# Side-chain edits in a nanobody against a Kineosporia DUF3786 protein

The target is a DUF3786 domain-containing protein from Kineosporia: MASVELDYSDEWVLADLEAEPHQWAHQTIRRRAHEEETELPEDQAGLLAEVLMVSLAAARKEEVPPLMVLFLMPEADEPAVCSVSVRAEMLTPDITLEDLLEEIRLPEEMLEQPAQQDELETASGPATHLVQRYRVPVNPEYELVQEHEMFVWRLSDGEGDFGVFLSTSYLDLVAAGRHRPNLVDLAKSLTVVP

The starting binder is a nanobody (VHH): QWQLVESGGGLVQAGGSLRLSCTASGFSVKDYAQAWYRQTAGNEREWVAFILKSGLKNYAKSVKGRFTISRDNAKNTVYLQMNSLKPEDTAVYYCATIIAYLDPDENLRYWGQGTPVTVSS

The two are predicted to dock like this:
Amino acid sequence: MASVELDYSDEWVLADLEAEPHQWAHQTIRRRAHEEETELPEDQAGLLAEVLMVSLAAARKEEVPPLMVLFLMPEADEPAVCSVSVRAEMLTPDITLEDLLEEIRLPEEMLEQPAQQDELETASGPATHLVQRYRVPVNPEYELVQEHEMFVWRLSDGEGDFGVFLSTSYLDLVAAGRHRPNLVDLAKSLTVVP
Amino acid sequence: QWQLVESGGGLVQAGGSLRLSCTASGFSVKDYAQAWYRQTAGNEREWVAFILKSGLKNYAKSVKGRFTISRDNAKNTVYLQMNSLKPEDTAVYYCATIIAYLDPDENLRYWGQGTPVTVSS
């Protein structure tokens, strides 16, 4: 079973996927407030921990369990800007990178604009970088615009082929543009360890 | 216009087998990933299996080796073959079309109406 390593700044918080989520979230909020010398009233700390716990629970409900979950938290007194999940899937040799990309492409009619796709050189070789902005109906009269950003690798080691997916759930679309360089740096650092 | 209709559920003894069917209309099952979920009373739906457009399959740990997902494009139907059934497999089973494999969150799924399965001791 392959494992994944990332290099990241102290603005990123690695989730402890084995810990009790409520306890981990509260400990994390308190630790960060202390480290940043930020005064955080107990009720506000509770709300931030609740948001973090809910975000972790959502990330852990994925059909393919994540190898890692990270949260971008530049400010100790604000919610995380985004969460990042790293997943891997074992492949048969006939599954191509294009097959993997086709699984993540949204139908053209859902897109707010053409999908942005390019290639990013990383520690694990080239990754396909895909950004899709799309409409989700909330009710018959209203649609939300959401954005999904993913990096996809098709890799081989001596024991098999696998796809690696680094995907982001943005909690604030306005913040997404400001923090894309942080996400790109994270993706560039990805290495697979046997 | 899209419709998913599940069938094949029912009452079965532990150790028995059932095959669930999910017939689609309004779209072709070959063009999207397909999945099965299940739900017990008072709980959230849990994922059971998926089959991707490419044919890649995966299963929840609790059912791996006992359940098989498959797809018949000519009949526009997805199947879940359930063998060696246990009482804990009792649930309402839902098929779903996964619009895109971006985020496993349900915002990108289209759901059927469900078919109940009861496994007695």
């Amino acid at each position: 079973m392959a494992s994944v390593e990332l290099d990241y700044s102290d603005e990123w918080v690695l989730a402890d996927l084995e810990a009790e989520p409520h306890q981990w979230a509260h400990q994390t909020i308190r630790r960060r407030a202390h480290e940043e010398e930020t005064e955080l009233p107990e009720d506000q700390a509770g709300l931030l921990a609740e948001v973090l716990m809910v975000s972790l629970a959502a990330a852990r409900k994925e059909e393919v369990p994540p190898l890692m979950v990270l949260f971008l938290m530049p400010e100790a007194d604000e919610p995380a800007v985004c969460s990042v999940s790293v997943r891997a899937e074992m492949l048969t040799p006939d599954i191509t990178l294009e097959d993997l990309l086709e699984e993540i492409r949204l139908p053209e009619e859902m897109l707010e604009q053409p999908a942005q796709q390019d290639e990013l050189e990383t520690a694990s070789g080239p990754a396909t970088h895909l950004v899709q902005r799309y409409r989700v109906p909330v009710n018959p009269e209203y649609e939300l615009v959401q954005e999904h950003e993913m990096f996809v690798w098709r890799l081989s080691d001596g024991e098999g082929d696998f796809g690696v997916f680094l995907s982001t759930s943005y909690l604030d679309l306005v913040a997404a543009g400001r923090h894309r360089p942080n996400l790109v740096d994270l993706a560039k650092s990805l290495t697979v360890v046997p | 216009q899209w419709q998913l209709v599940e069938s094949g559920g029912g009452l079965v003894q532990a150790g028995g087998s059932l095959r669930l069917s999910c017939t689609a209309s309004g779209f072709s099952v070959k063009d999207y990933a397909q999945a099965w979920y299940r739900q017990t009373a008072g709980n959230e739906r849990e994922w059971v299996a998926f089959i991707l457009k490419s044919g890649l399959k995966n299963y929840a740990k609790s059912v791996k080796g006992r359940f098989t997902i498959s797809r018949d494009n000519a009949k526009n139907t997805v199947y879940l073959q359930m063998n060696s059934l246990k009482p804990e497999d009792t649930a309402v089973y839902y098929c779903a079309t996964i619009i895109a494999y971006l985020d496993p969150d349900e915002n990108l799924r289209y759901w059927g109406q469900g078919t109940p399965v009861t496994v007695s001791s």

The site on the target mixes acidic residues (Glu62, Glu63, Glu89, Asp99, Glu102 and Glu103) with nonpolar ones, including Val64, Leu91, Ile104, Leu106 and Pro107. Its strands also contribute the rings of Tyr134, His148 and Phe165. Numbering runs sequentially along each chain and follows no antibody scheme.

Every structure and change in binding described here is computed, not measured. Each candidate is a single edit to the baseline, the best design up to that point.

1. Binder Lys53, in CDR2, hydrogen-bonds to the backbone of target Glu102, while resting against target Glu103 and bonding to it through its own backbone. For predicted binding, is Lys53Asn an upgrade or a downgrade? A large downgrade, so lysine stays. The candidate cannot be placed reliably on the target, leaving its contacts unknown. Asparagine probably lacks the reach and positive charge that suit this acidic patch.

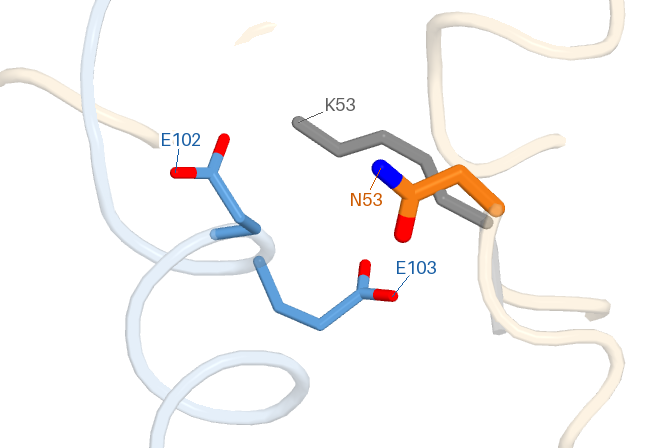
Lys53Asn is laid onto the baseline's pose near target Glu102 and Glu103, with the old side chain gray, the new one orange and target residues blue. The close-ups each come from a single predicted structure, whose polar contacts are dashed; the description keeps to bonds found in a majority of the models.

2. Binder Leu102, in CDR3, leans on target Ile104. After Leu102Gly, is the binder expected to attach better? Yes, far better, and this candidate becomes the baseline. The glycine backbone hydrogen-bonds to target Ser167. Binder Trp47, Phe50 and Ile98 gain contacts with target Val64, Glu89 and Glu63 respectively, while binder Leu56 leaves Glu89. Removing the side chain may relieve crowding or free the loop to bend, letting the wider interface settle.

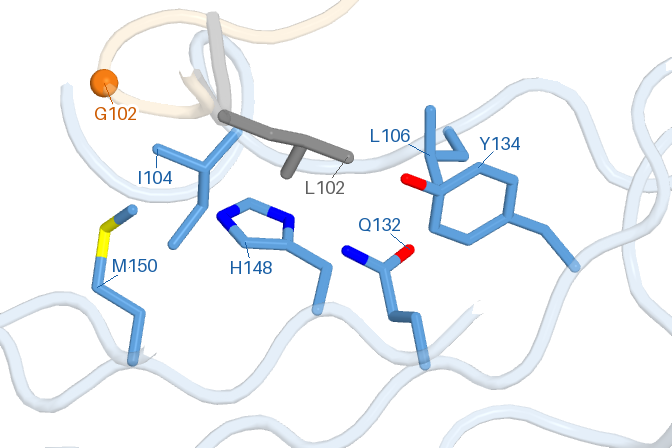
Leu102Gly is shown with target Ile104, Leu106, His148 and Met150.

3. Binder Ala100, in CDR3, nestles against target Ile104 and Leu106. Should you prioritize Ala100Tyr when choosing binders to make? No; predicted binding falls sharply, and alanine stays. No dependable bound arrangement emerges for this candidate. A likely explanation is that a space suited to a methyl group cannot comfortably take an aromatic ring.

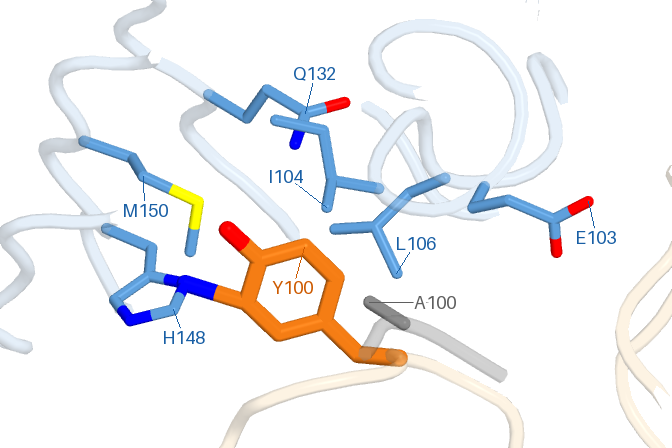
Ala100Tyr is shown with target Glu103, Ile104, Leu106 and His148.

4. Binder Asp103, in CDR3, hydrogen-bonds to target Tyr134 and touches target His148. Does Asp103Ile leave the target more firmly bound in the model? Yes, more firmly, and the edit joins Leu102Gly in the baseline. Isoleucine gives up the hydrogen bond, keeps His148 and adds target Leu106. A nonpolar side chain plausibly suits that leucine's neighborhood better than a carboxylate, which is costly to withdraw from water.

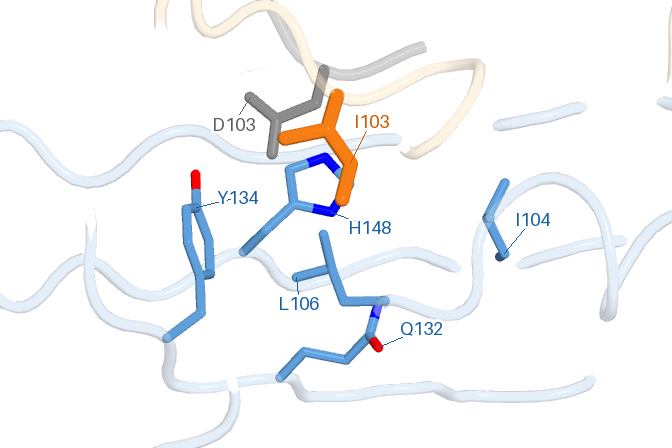
Asp103Ile is shown with target Leu106, Tyr134 and His148.

5. Binder Ile99, in CDR3, lies against target Pro107. Is Ile99Met predicted to be the better binder? No, it is comparable, and the baseline holds. Methionine meets the same proline. Binder Gly102 recovers a backbone bond to target Ser167 that the current baseline lacks, while binder Ser54 loses touch with target Asp99. Either nonpolar side chain seems adequate to cover the proline ring.

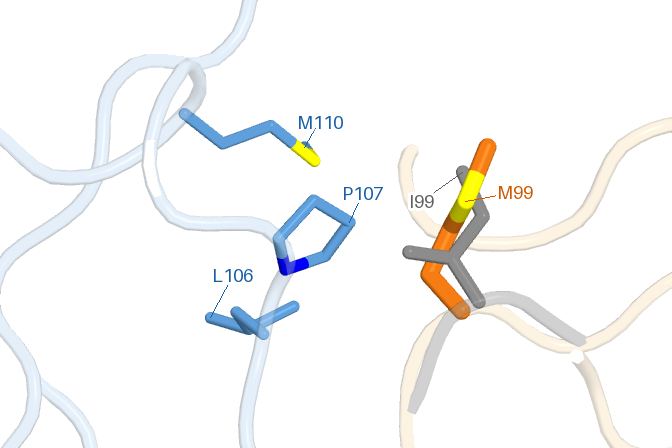
Ile99Met is shown with target Leu106, Pro107 and Met110.

6. Binder Leu56, in CDR2, now contacts target Leu91. Is Leu56Pro a predicted upgrade or downgrade? A downgrade, so leucine stays. Proline touches target Ile95 instead. Binder Lys53 and Ser54 gain contacts with target Glu102 and Glu103, but binder Tyr101 and Leu108 lose target Phe165 and Met110 respectively. Leucine's particular shape may help seat the binder, with effects that reach CDR3.

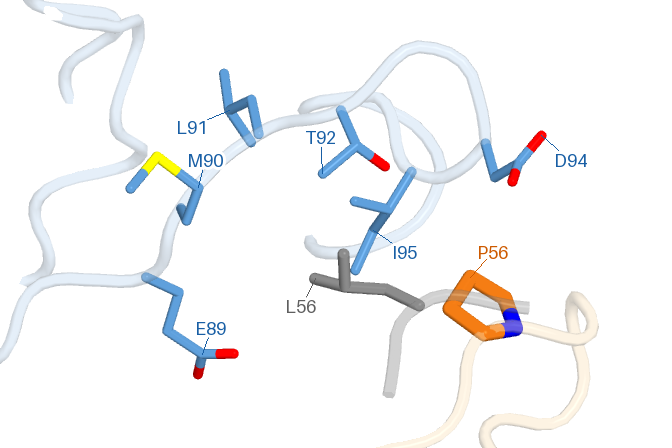
Leu56Pro is shown with target Glu89, Leu91 and Ile95.

7. Binder Ile98, in CDR3, sits against target Glu63. After Ile98Leu, does the modelled binder attach better? No, about as before, so isoleucine is kept. Leucine preserves the Glu63 contact, although binder Leu108 parts from target Met110. Where the side chain branches appears to matter little here.

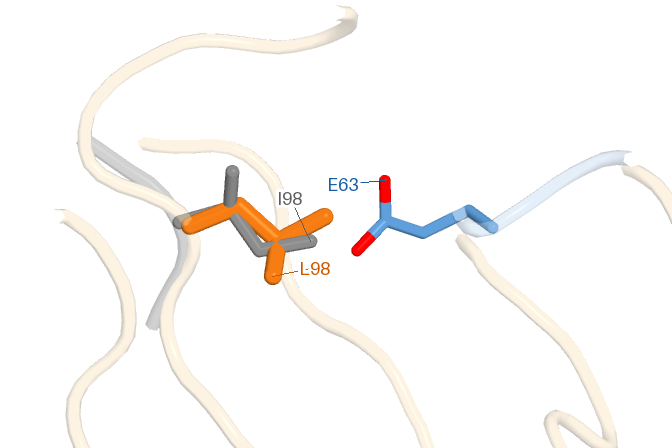
Ile98Leu is shown with target Glu63.

8. Binder Leu56 still rests on target Leu91. Should you prioritize Leu56Trp? No; predicted binding falls, and the edit is dropped. Tryptophan spans target Glu89, Leu91 and Ile95, but binder Asn58 loses its hydrogen bond to Glu89. Binder Phe50 also loses target Glu63, and binder Tyr101 loses target Phe165. As with proline, departing from leucine's shape seems to disturb the fit elsewhere, even when local contact grows.

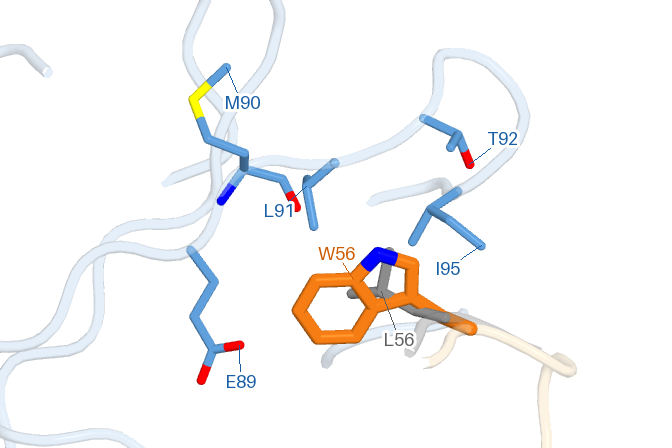
Leu56Trp is shown with target Glu89, Leu91 and Ile95.

9. Binder Asn107, in CDR3, touches target Val136. Is Asn107Glu expected to hold the target more firmly than the baseline does? No, about as firmly, and asparagine remains. Glutamate keeps the valine contact and forms no salt bridge, which may be why the added charge makes little difference.

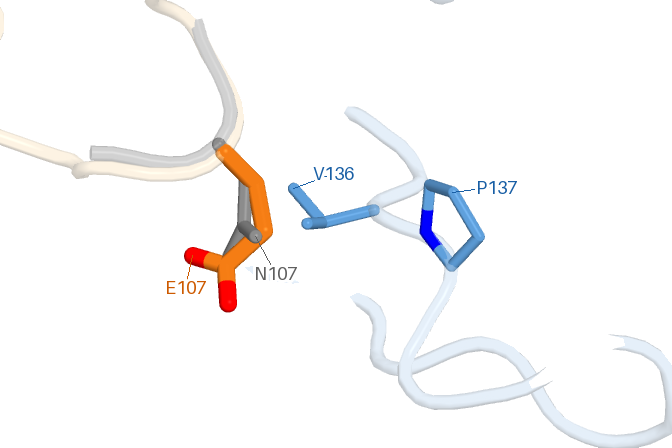
Asn107Glu is shown with target Val136 and Pro137.

10. Binder Asn58, in CDR2, hydrogen-bonds to target Glu89. Is Asn58Trp predicted to be the better binder? No, it is comparable and is not carried forward. Tryptophan lies against target Val64 and Glu89 and bonds to the backbone of target Met90, while CDR3 gains contacts with target His148 and Tyr134. However, binder Tyr37 and Tyr101 lose their hydrogen bonds to target Glu63 and Glu89, and binder Phe50 leaves Val64. The gains and losses apparently cancel.

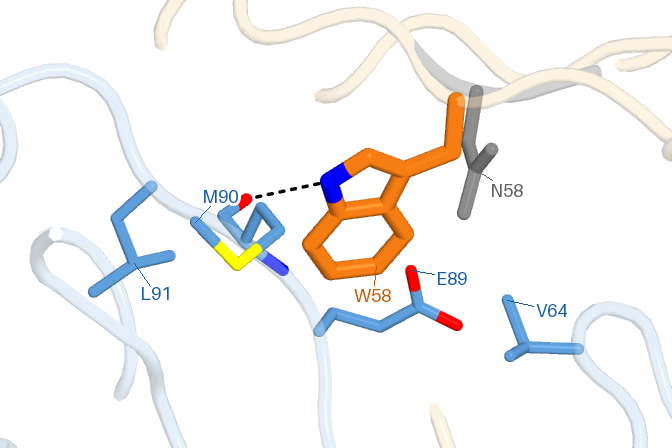
Asn58Trp is shown with target Val64, Glu89 and Met90.

11. Binder Ser54, in CDR2, touches target Asp99 and bonds through its backbone to target Glu103. For computed binding, is Ser54Val an upgrade or a downgrade? Neither; it is a sideways move, and serine stays. Valine retains both interactions and adds target Ile95, while binder Asp105 gains contact with target Tyr134. The backbone bond, available to either residue, may be what counts.

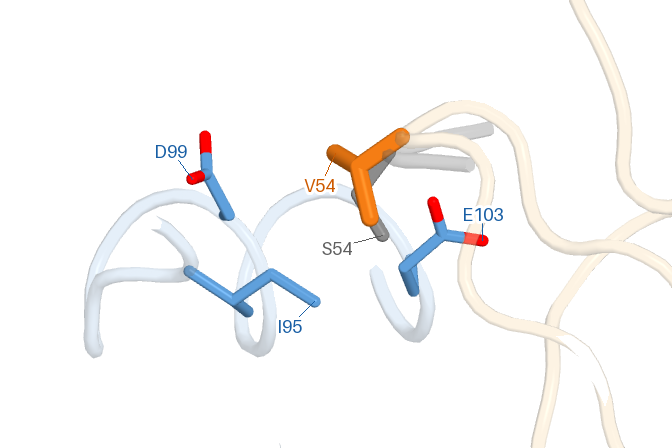
Ser54Val is shown with target Ile95, Asp99 and Glu103.

12. Binder Pro104, in CDR3, rests against target Glu62. After Pro104Ser, is the binder expected to attach better? No, about as before, so proline remains. Serine hydrogen-bonds to the same glutamate, perhaps making up for the contact and rigidity that the ring supplies.

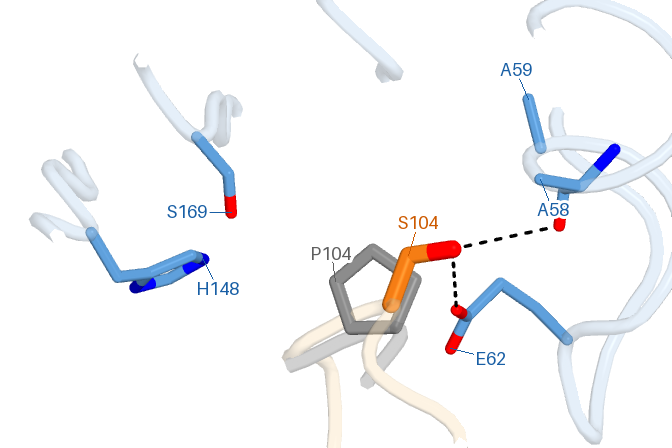
Pro104Ser is shown with target Glu62, His148 and Ser169.

13. Binder Ala100 lies beside target Ile104 and Leu106, touching both. Should you prioritize Ala100Phe? No; predicted binding drops steeply, and the baseline stands. Phenylalanine keeps both partners and reaches target His148, and binder Lys53 gains contact with target Glu102. Yet binder Ile103 and Leu108 both lose Leu106, and binder Asp105 loses its bond to target Tyr134. Together with the tyrosine result, this suggests that a ring here displaces the rest of CDR3.

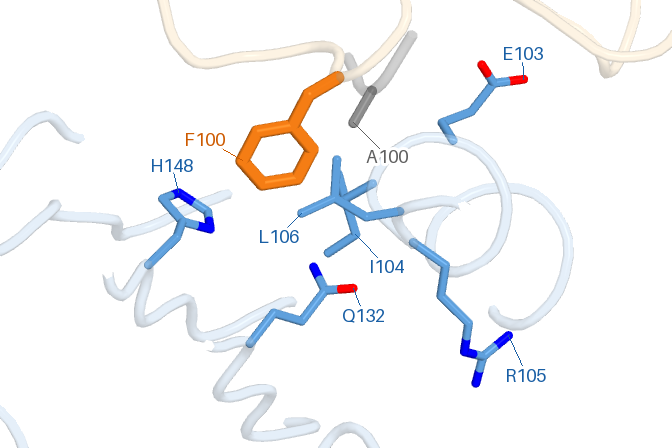
Ala100Phe is shown with target Ile104, Leu106 and His148.

14. Binder Asn107 has target Val136 as its partner. Does Asn107Tyr leave the target more firmly bound in the prediction? No, about as firmly, so the edit is set aside. Tyrosine covers target Val136 and Val138, and binder Asp105 gains a hydrogen bond to target Gln146. These extra contacts do not explain the level result, though glutamate's similar showing suggests a tolerant position.

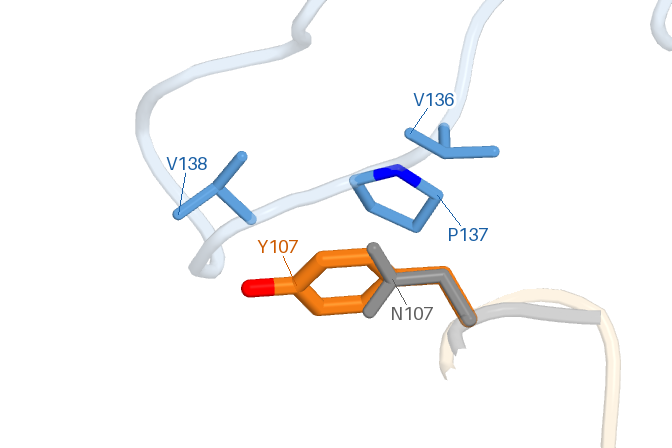
Asn107Tyr is shown with target Val136, Pro137 and Val138.

15. Binder Asp105, in CDR3, hydrogen-bonds to target Tyr134. Is Asp105Trp predicted to be the better binder? No, it is predicted worse, and aspartate stays. Tryptophan forfeits the bond and touches target Val136 instead. A carboxylate is a good acceptor for a tyrosine hydroxyl, and the new nonpolar contact probably fails to repay its loss.

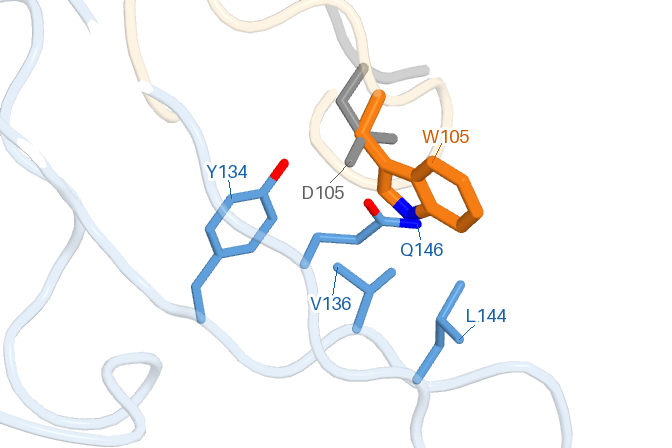
Asp105Trp is shown with target Tyr134, Val136 and Gln146.

16. Binder Phe50, in CDR2, spreads across target Glu63, Val64 and Glu89. Is Phe50Trp a modelled upgrade or downgrade? Neither; the move is sideways, and phenylalanine is retained. Tryptophan meets the same residues, so the smaller ring seems already to cover the useful surface.

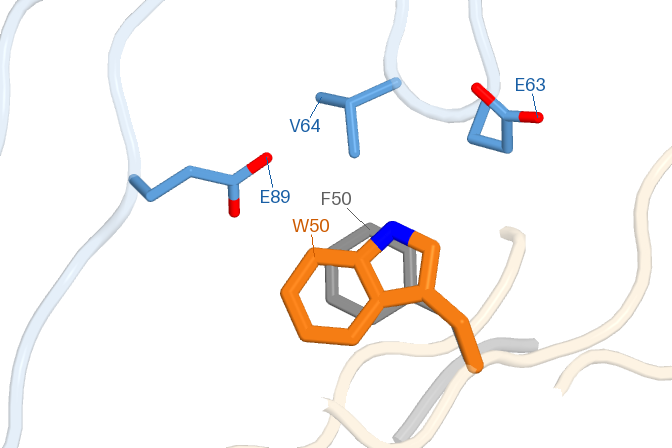
Phe50Trp is shown with target Glu63, Val64 and Glu89.

17. Binder Tyr101, in CDR3, contacts target Glu89, Glu103 and Phe165, hydrogen-bonding to Glu89 and, backbone to backbone, to Glu103. After Tyr101His, is the binder predicted to attach better? No, about as before, and tyrosine stays. Histidine keeps both bonds but not Phe165, and binder Asn58 loses its bond to Glu89. A smaller ring that can still donate a hydrogen bond appears sufficient.

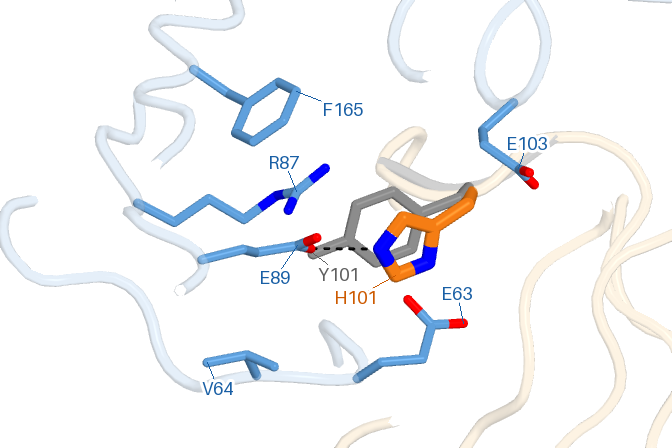
Tyr101His is shown with target Glu89, Glu103 and Phe165.

18. Binder Pro104 adjoins target Glu62. Should you prioritize Pro104Tyr? There is no particular reason to; predicted binding is essentially unchanged, and proline stays. Tyrosine contacts target Glu62, Glu63 and Arg87 and hydrogen-bonds to the arginine, while binder Ser54 loses target Asp99. Since proline, serine and tyrosine fare alike, this position seems undemanding.

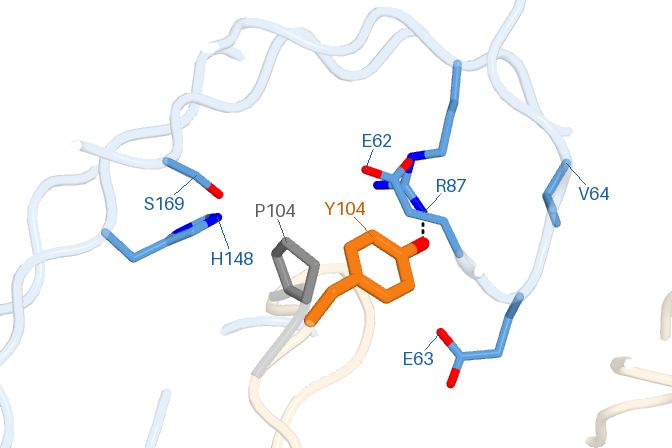
Pro104Tyr is shown with target Glu62, Glu63 and Arg87.

The best design overall is Leu102Gly/Asp103Ile, which has a confidently modelled interface and is predicted to bind far better than the start: QWQLVESGGGLVQAGGSLRLSCTASGFSVKDYAQAWYRQTAGNEREWVAFILKSGLKNYAKSVKGRFTISRDNAKNTVYLQMNSLKPEDTAVYYCATIIAYGIPDENLRYWGQGTPVTVSS

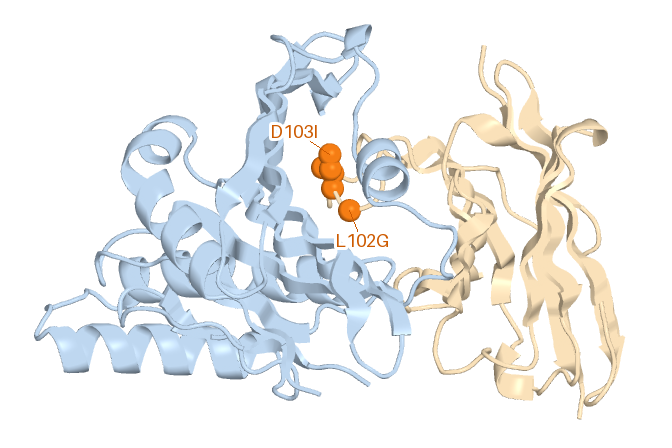
The whole complex is shown with the target pale blue, the binder pale orange and the Leu102Gly/Asp103Ile positions as orange spheres.

The predictions favor a CDR3 that fits closely around target Ile104 and Leu106. On the binder, that means small alanine at 100, glycine at 102 and nonpolar isoleucine at 103, with aspartate at 105 to bond to target Tyr134. In CDR2, they favor long, positive Lys53 beside target Glu102 and Glu103, and Leu56 against target Leu91.

Around these, the models accept either aromatic tried at binder position 50, a hydrogen-bonding ring at 101 and medium-sized nonpolar side chains at 98 and 99. Binder positions 54, 58, 104 and 107 tolerate the edits tried without benefit. Binder Tyr37, Trp47 and Arg109 gather around target Glu63, and binder Glu44 forms a salt bridge with target Lys61, although no candidate tests these residues.

The predictions argue against aromatic rings at binder position 100, leucine at 102, asparagine at 53, proline or tryptophan at 56, and tryptophan at 105. Against this target, they favor side chains that leave their neighbors' contacts intact over larger ones that simply touch more surface.